Shaping a nanobody against SUS1

How does a protein made of strands and loops grip a surface built from helices? On the transcription and mRNA export factor SUS1 from Pichiaceae, those helices mix oily and aromatic side chains with polar and charged ones. A binder must cover the nonpolar patches while leaving the polar groups either a partner or access to water.

The target sequence is: MSDLYEKIQGELVSSGKYKEIYNLLETELRNSGWYDNFLNLTIDTVEGTPDSDLQFGKLVNMLQDKGIESVPDEVKVKVLQKIAQFLDDVVE

The starting nanobody is: QVQLQESGGGLVQAGGSLRLSCAKSGRIALVLIMGWFRQAPGKEREFVAAIMKSSGITNYADSVKGRFTILRDKGMNTAYLQMNSLEPEDTAVYYCAALGLDILANSMYLFWGQGTQVTVSS

Predicted complex (target, then binder):
Amino acid sequence: MSDLYEKIQGELVSSGKYKEIYNLLETELRNSGWYDNFLNLTIDTVEGTPDSDLQFGKLVNMLQDKGIESVPDEVKVKVLQKIAQFLDDVVE
Amino acid sequence: QVQLQESGGGLVQAGGSLRLSCAKSGRIALVLIMGWFRQAPGKEREFVAAIMKSSGITNYADSVKGRFTILRDKGMNTAYLQMNSLEPEDTAVYYCAALGLDILANSMYLFWGQGTQVTVSS
């Protein structure tokens, strides 16, 4: 757990800027094809699992790993740069 | 911290209806999936329903199909569970859950609410 992480989270929440950041993230994920692939993976996993064997926690763990690993670095950089620009503006 | 706030639980007679709400606040995370689970006394927590926030695609446990409906509110990280034709066997603590992407932490997390009691009497 990072003190810097908590401070950044706090500034984004208190300023209301978090909505702009996550709208950007969602847009970039959709434009990259990630969001569609993740939705399809989720649907395929659920439909391919018998109800008697369906354990949401296990499915979520699998989706977590594949989801975060497949986010393109370009998307991560764009969003993190936007957060950095915001933090520079707030300090100024 | 992500906070999931459930509301709408309570006591209802068999055949009745309740609507549960779940709202996300606090921590910054892009919500991808929201859902409901329930735990009756002496039983394991079981899946009830889930909805993909962006698409609205839903999935339900067989035991609630046709009676329960999960919905989402556009633009408001909020999910609802409409429960109709309630039976005593639906008595349980109902938990809201959300799968979110946290880009700062480079992680996806499953978040849980504290639960709301639903009691169905005959």

All structures and binding effects described here come from a prediction model, not from laboratory measurements. Residues are numbered sequentially along each chain, not by an antibody scheme. Each step makes substitutions in the binder, within its loops CDR1, CDR2 and CDR3, and is compared with the parent, the best design so far. Substitutions carry forward only when a step yields a new parent.

What happens on changing glycine 100 to valine in CDR3? Predicted binding stays about the same. Neither residue keeps a steady contact with the target, which may be why the added bulk is tolerated. Elsewhere, binder Arg27 gains a salt bridge to target Glu6, while binder Leu101 leaves target Leu25.

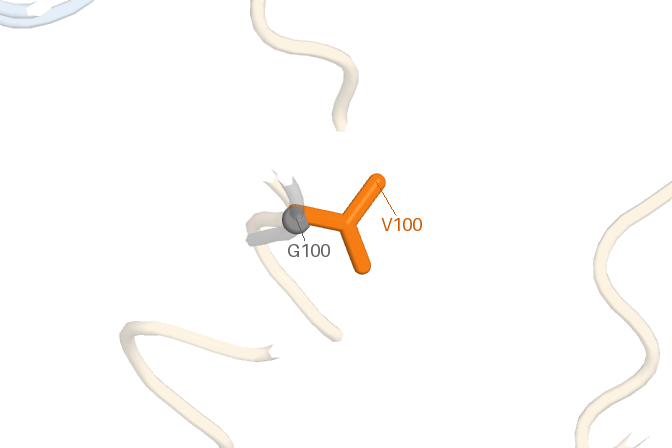
Glycine 100 to valine, with the old side chain gray and the new one orange; target residues, blue in close-ups, are too distant to appear here. These views use one predicted model apiece and draw its polar contacts as dashes; the text counts only contacts that most of the models share.

What about alanine 105 to glycine, further along CDR3? The variant underperforms in silico. Alanine rests against target Tyr5, whereas the glycine variant cannot be placed reliably. Losing the methyl group probably removes that contact and loosens the loop.

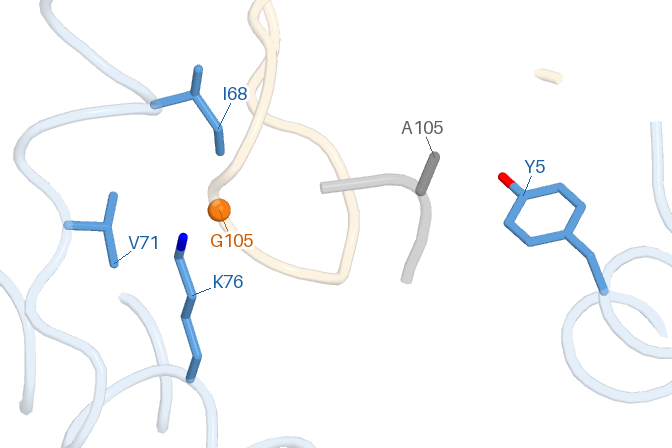
Alanine 105 to glycine, overlaid on the parent's pose, with target Tyr5, Ile68, Val71 and Lys76.

How do leucine 30 to methionine in CDR1, plus aspartate 102 to valine and serine 107 to tryptophan in CDR3, fare together? The calculation strongly disfavors them. In the parent, Leu30 lies against target Tyr22, Leu25 and Glu26, Asp102 hydrogen-bonds to target Tyr5, and Ser107 grazes target Ile68. Valine cannot make that bond and tryptophan may crowd the loop, but the model settles on no binding arrangement, and no single substitution can be blamed.

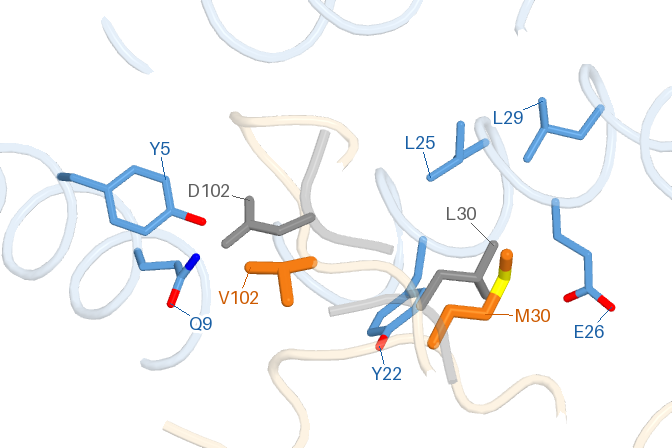
Leucine 30 to methionine and aspartate 102 to valine, near target Tyr5, Tyr22, Leu25 and Glu26.

What if CDR3 takes alanine 105 to valine and asparagine 106 to tyrosine? The pair is predicted to impair binding. The parent's Ala105 touches target Tyr5, and its Asn106 meets target Ile68 and hydrogen-bonds to target Lys76. Both replacements are larger and may not fit, though the variant's placement is too uncertain to tell.

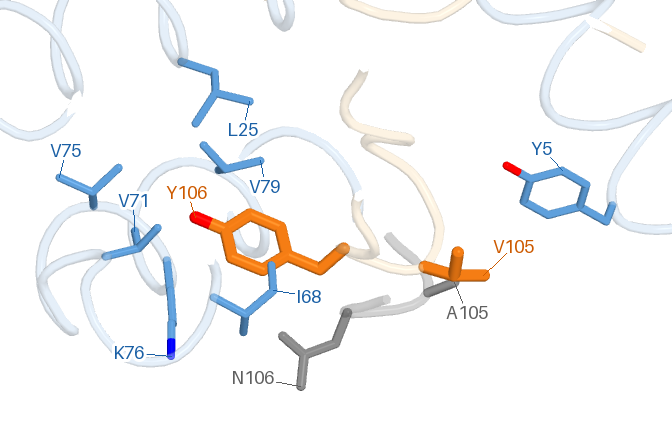
Alanine 105 to valine and asparagine 106 to tyrosine, near target Tyr5, Ile68 and Lys76.

How does CDR1 respond to isoleucine 28 to leucine with alanine 29 to serine? The modelled interaction holds about level. Leu28 still covers target Leu12 and Tyr22, but drops target Gln9 and Tyr18, and its backbone hydrogen bond moves from Gln9 to Tyr22. Binder position 29 only brushes target Tyr22 either way. Keeping a similar hydrophobe at 28 seems sufficient.

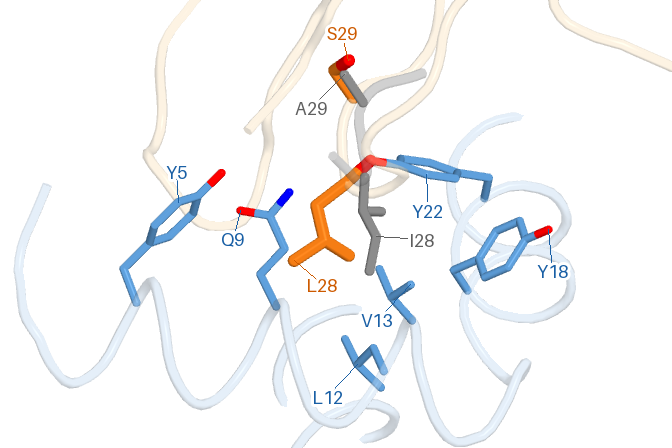
Isoleucine 28 to leucine and alanine 29 to serine, near target Gln9, Leu12, Tyr18 and Tyr22.

What does aspartate 102 to tyrosine do in CDR3? By the model, the nanobody becomes less likely to bind. Aspartate both touches and hydrogen-bonds to target Tyr5, while tyrosine yields no dependable complex. Its hydroxyl sits much farther from the backbone, so it probably cannot stand in for the short carboxylate.

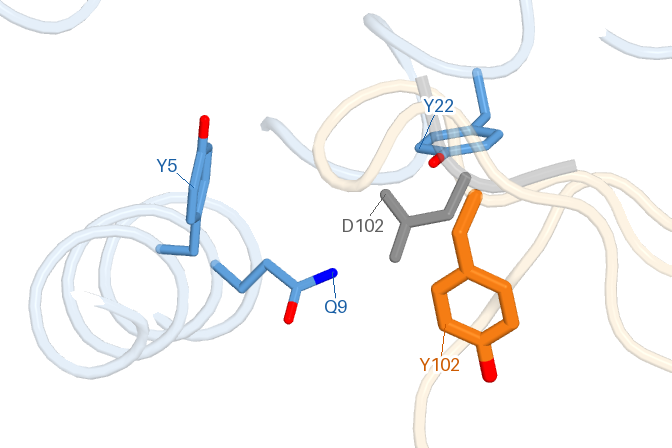
Aspartate 102 to tyrosine, near target Tyr5, Gln9 and Tyr22.

And isoleucine 57 to methionine, in CDR2? The calculation has no clear preference. The longer methionine settles against target Ile43, which isoleucine only skims, while binder Arg27 loses its hydrogen bond to target Tyr5. One closer contact need not bring a net gain.

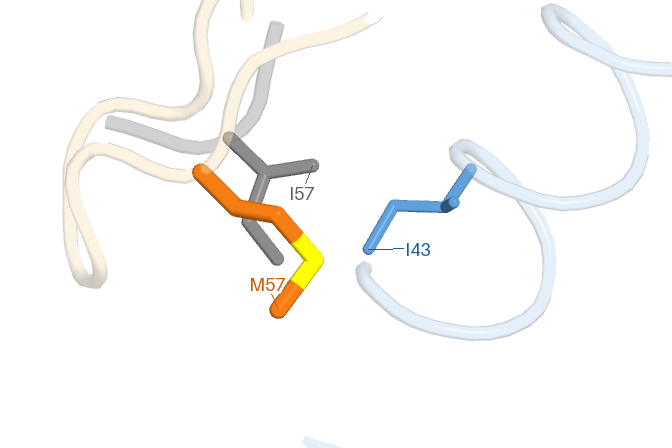
Isoleucine 57 to methionine, beside target Ile43.

What comes of glycine 26 to proline and arginine 27 to phenylalanine in CDR1, with tyrosine 109 to valine in CDR3? This variant outperforms in silico and becomes the parent. Pro26 leans on target Tyr18, where glycine merely grazes target Val13. Phe27 gives up arginine's hydrogen bond to target Tyr5 and makes only glancing contacts, and position 109 remains at the fringe of target Gln64. Elsewhere, binder Ile33 and Phe47 reach target Phe56. Proline may steady the loop, but this step cannot divide the credit.

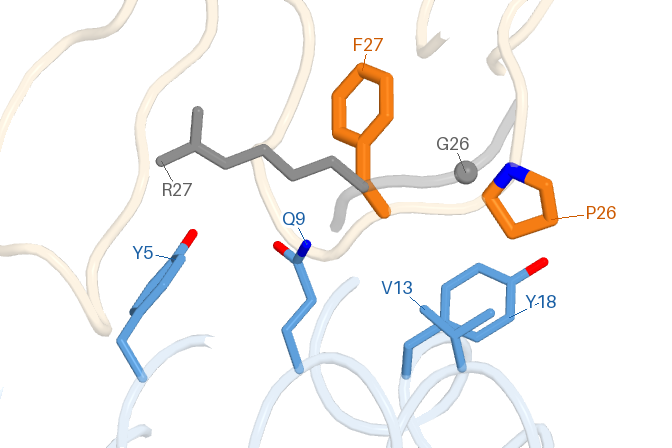
Glycine 26 to proline and arginine 27 to phenylalanine, near target Tyr5, Gln9, Val13 and Tyr18.

Where does serine 54 to glutamine in CDR2 lead? Predicted binding is essentially unchanged, so serine stays. Glutamine keeps the contact with target Tyr35 and adds hydrogen bonds to target Glu26 and Arg30. However, binder Ile28 leaves target Tyr18 and binder Leu30 leaves target Glu26, possibly offsetting the gains.

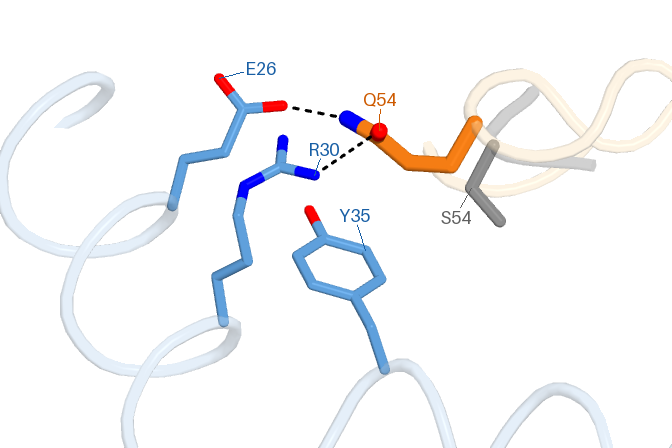
Serine 54 to glutamine, near target Glu26, Arg30 and Tyr35.

What about phenylalanine 27 to histidine in CDR1, with alanine 98 to phenylalanine in CDR3? The modelled interaction gets stronger, and both enter the parent. Where phenylalanine hardly reaches target Gln9, His27 presses against it and hydrogen-bonds to it, while its backbone bonds to target Tyr22. A polar ring plausibly suits the glutamine amide. Position 98 has no lasting target contact before or after, although an indirect contribution remains possible.

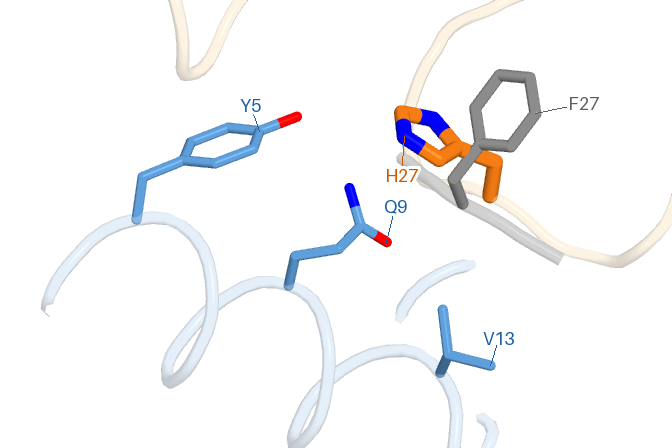
Phenylalanine 27 to histidine, near target Tyr5, Gln9 and Val13.

How do histidine 27 to serine and leucine 32 to aspartate in CDR1 combine with leucine 99 to tryptophan in CDR3? They are predicted to impair binding severely, and no trustworthy complex emerges. The step replaces the histidine bonded to target Gln9, puts a charge where the starting leucine meets target Trp34, Tyr35 and Phe38, and enlarges the residue against target Val60. Burying a carboxylate among rings is usually costly, but any of the three could contribute.

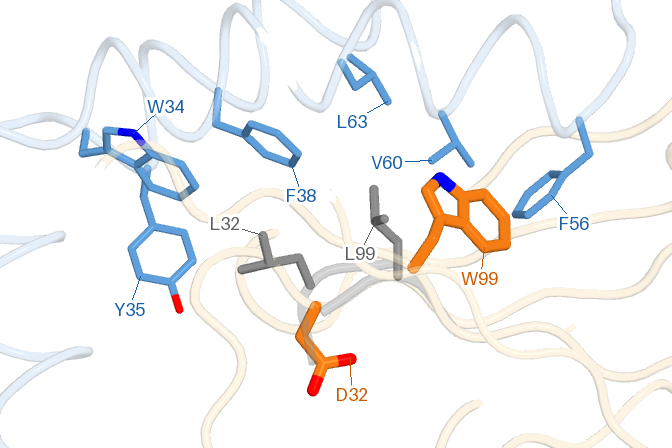
Leucine 32 to aspartate and leucine 99 to tryptophan, overlaid on the parent's pose, with target Trp34, Tyr35, Phe38 and Val60.

What of histidine 27 to tyrosine, joined in CDR3 by leucine 101 to proline and serine 107 to threonine? The variant underperforms by a wide margin in silico. The parent's His27 bonds to target Gln9, its Leu101 covers target Ile68 and Val71, and its Ser107 skims Ile68. Proline might distort CDR3, but with three substitutions and no reliable placement, the cause stays open.

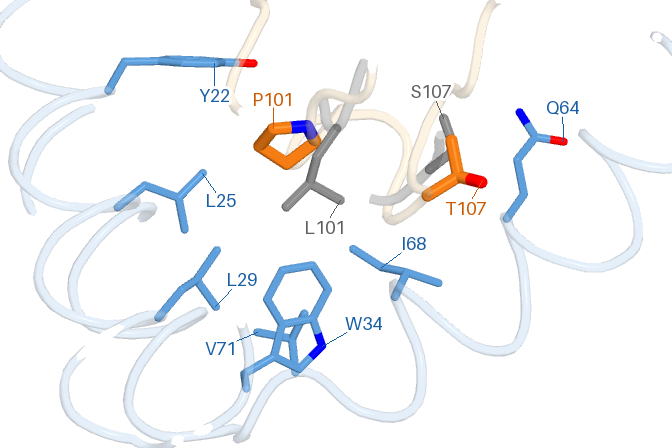
Leucine 101 to proline and serine 107 to threonine, near target Trp34, Gln64, Ile68 and Val71.

What follows from asparagine 106 to phenylalanine and leucine 110 to lysine in CDR3? The modelled interaction gets weaker. Phe106 touches target Lys76 but lacks asparagine's hydrogen bond to it and its contact with target Ile68. Lys110 lies against target Phe56 and Val60 as leucine does, but brings a charge to that oily patch. Either mismatch could be responsible.

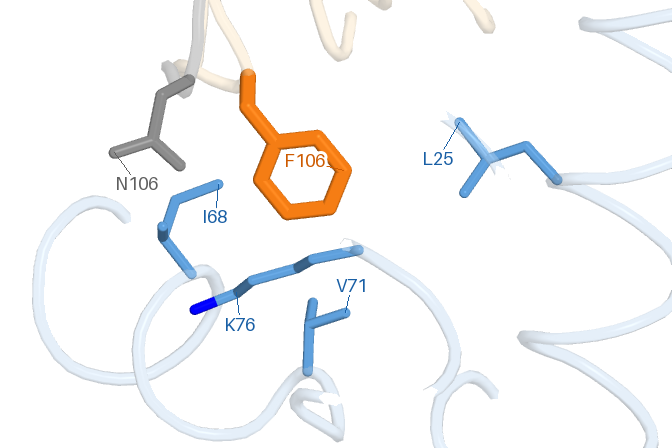
Asparagine 106 to phenylalanine, near target Leu25, Ile68, Val71 and Lys76.

What does reverting proline 26 to glycine do? The result is roughly a tie in silico, and proline stays. Its contacts with target Val13 and Tyr18 fade with glycine, while the backbone of binder Val31 gains a hydrogen bond to target Tyr22, perhaps in compensation.

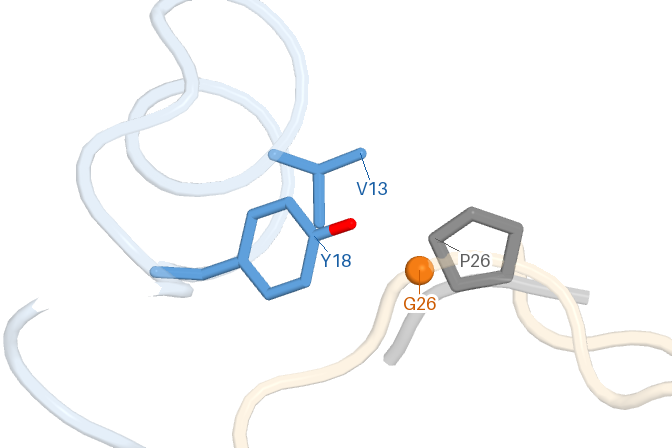
Proline 26 to glycine, near target Val13 and Tyr18.

And next door, histidine 27 to arginine? The calculation disfavors it. Arginine hydrogen-bonds to target Tyr5 and forms a salt bridge with target Glu6, but loses the bonds to target Gln9 and Tyr22. This isolates an advantage for histidine, whose bonds may position CDR1 better than a charge pair on a long, flexible side chain.

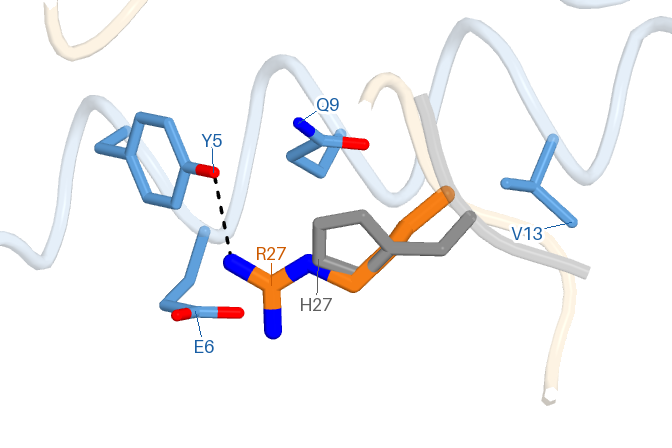
Histidine 27 to arginine, near target Tyr5, Glu6, Gln9 and Val13.

How does leucine 104 to asparagine fare in CDR3? The nanobody is far less likely to bind, by the model. Leucine nestles against target Tyr5 and Ile8, whereas the asparagine variant finds no convincing fit. The two are similar in size, suggesting that this spot needs nonpolar character.

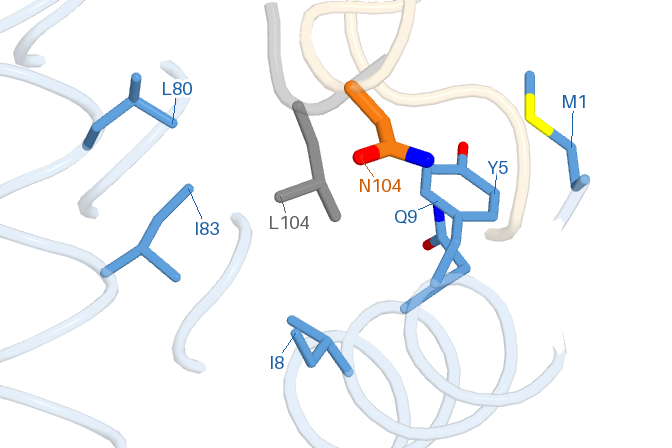
Leucine 104 to asparagine, overlaid on the parent's pose, with target Tyr5, Ile8, Leu80 and Ile83.

What happens with lysine 53 to arginine in CDR2? It is predicted to improve binding and joins the parent. Lysine has no stable partner on the target, but arginine forms a salt bridge with target Glu26 and a hydrogen bond to target Tyr35. Since the charge is unchanged, the reach and multiple donors of its guanidinium group probably explain the gain.

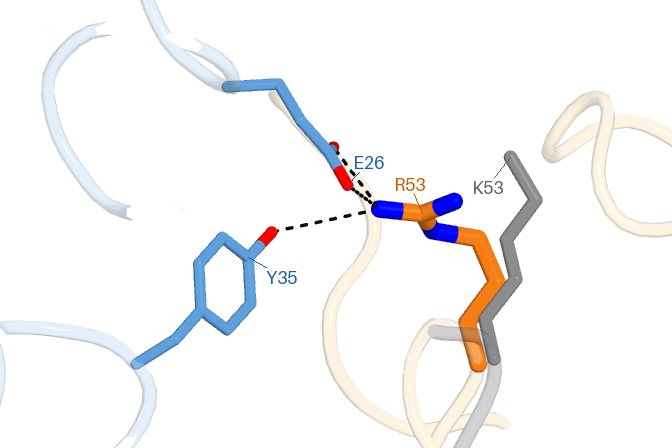
Lysine 53 to arginine, near target Glu26 and Tyr35.

What does serine 54 to glutamine do in this parent? Now the calculation favors it, and it is kept. Glutamine stays against target Tyr35 but loses the hydrogen bond that serine here makes to target Arg30, so local contacts do not explain the gain. The region may instead seat differently: binder Met52 reaches target Leu59, and binder Asn59 and Tyr60 hydrogen-bond to target Ser52.

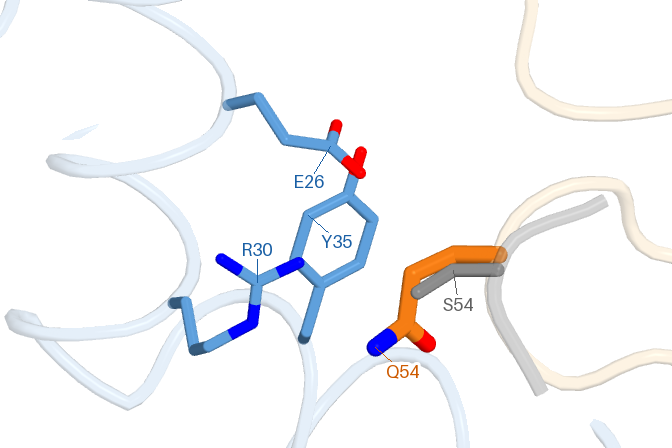
Serine 54 to glutamine, shown with target Glu26, Arg30 and Tyr35.

And how does proline 26 to glycine fare in this background? It underperforms in silico, so proline remains. Contacts with target Val13 and Tyr18 fade again, but now binder Ile33 also leaves target Leu59, and binder Phe47 leaves target Asp53 and Phe56, despite some new CDR2 contacts. Given the earlier tie, proline's value seems to depend on the rest of the interface.

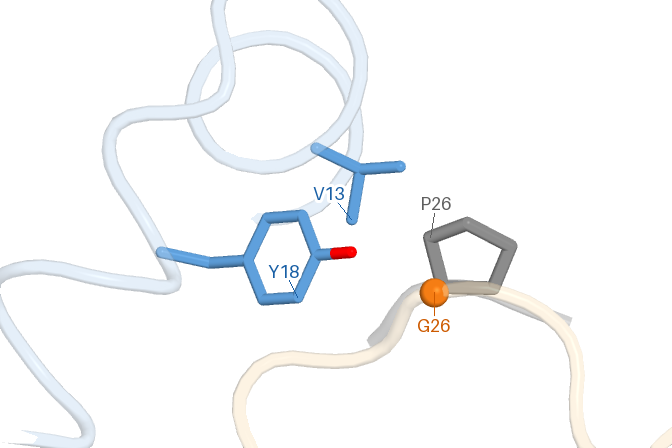
Proline 26 to glycine, shown with target Val13 and Tyr18.

The best design therefore carries Pro26, His27, Arg53, Gln54, Phe98 and Val109. It far outperforms the starting nanobody in silico, and its interface is predicted with confidence.

Its sequence is: QVQLQESGGGLVQAGGSLRLSCAKSPHIALVLIMGWFRQAPGKEREFVAAIMRQSGITNYADSVKGRFTILRDKGMNTAYLQMNSLEPEDTAVYYCAFLGLDILANSMVLFWGQGTQVTVSS

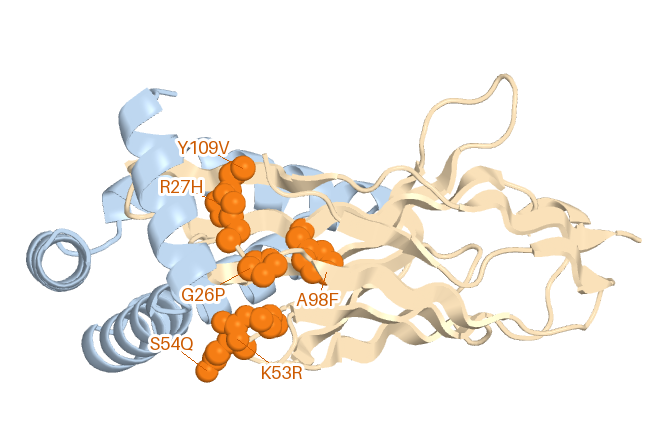
The final complex, with the target pale blue, the binder pale orange and side chains that differ from the start as orange spheres.

What, then, does SUS1 want from a binder? The predictions favor a broad nonpolar surface. Binder Leu104 meets target Tyr5, Ile8 and Ile83, and has the clearest support from a single substitution. Binder Ile103 covers target Leu25 and Val79, binder Leu32 meets target Trp34 and Phe38, and binder Ile33, Phe37 and Phe47 gather around target Phe56. Either isoleucine or leucine serves at binder position 28, alanine is preferred to glycine at 105, and proline matches or beats glycine at 26.

Around that surface, the predictions favor well-matched polar groups: binder His27 for target Gln9, binder Arg53 for target Glu26 and Tyr35, binder Asp102 for target Tyr5, and probably binder Asn106 for target Lys76. Binder Gln54 is favored only once Arg53 and the other later gains are in place, while Phe98 and Val109 are never tested alone. The calculations argue against asparagine at 104, tyrosine at 102 and arginine at 27. Less certainly, because the substitutions come in groups, they also argue against charges at 32 or 110, proline at 101 and bulky rings at 99, 106 or 107.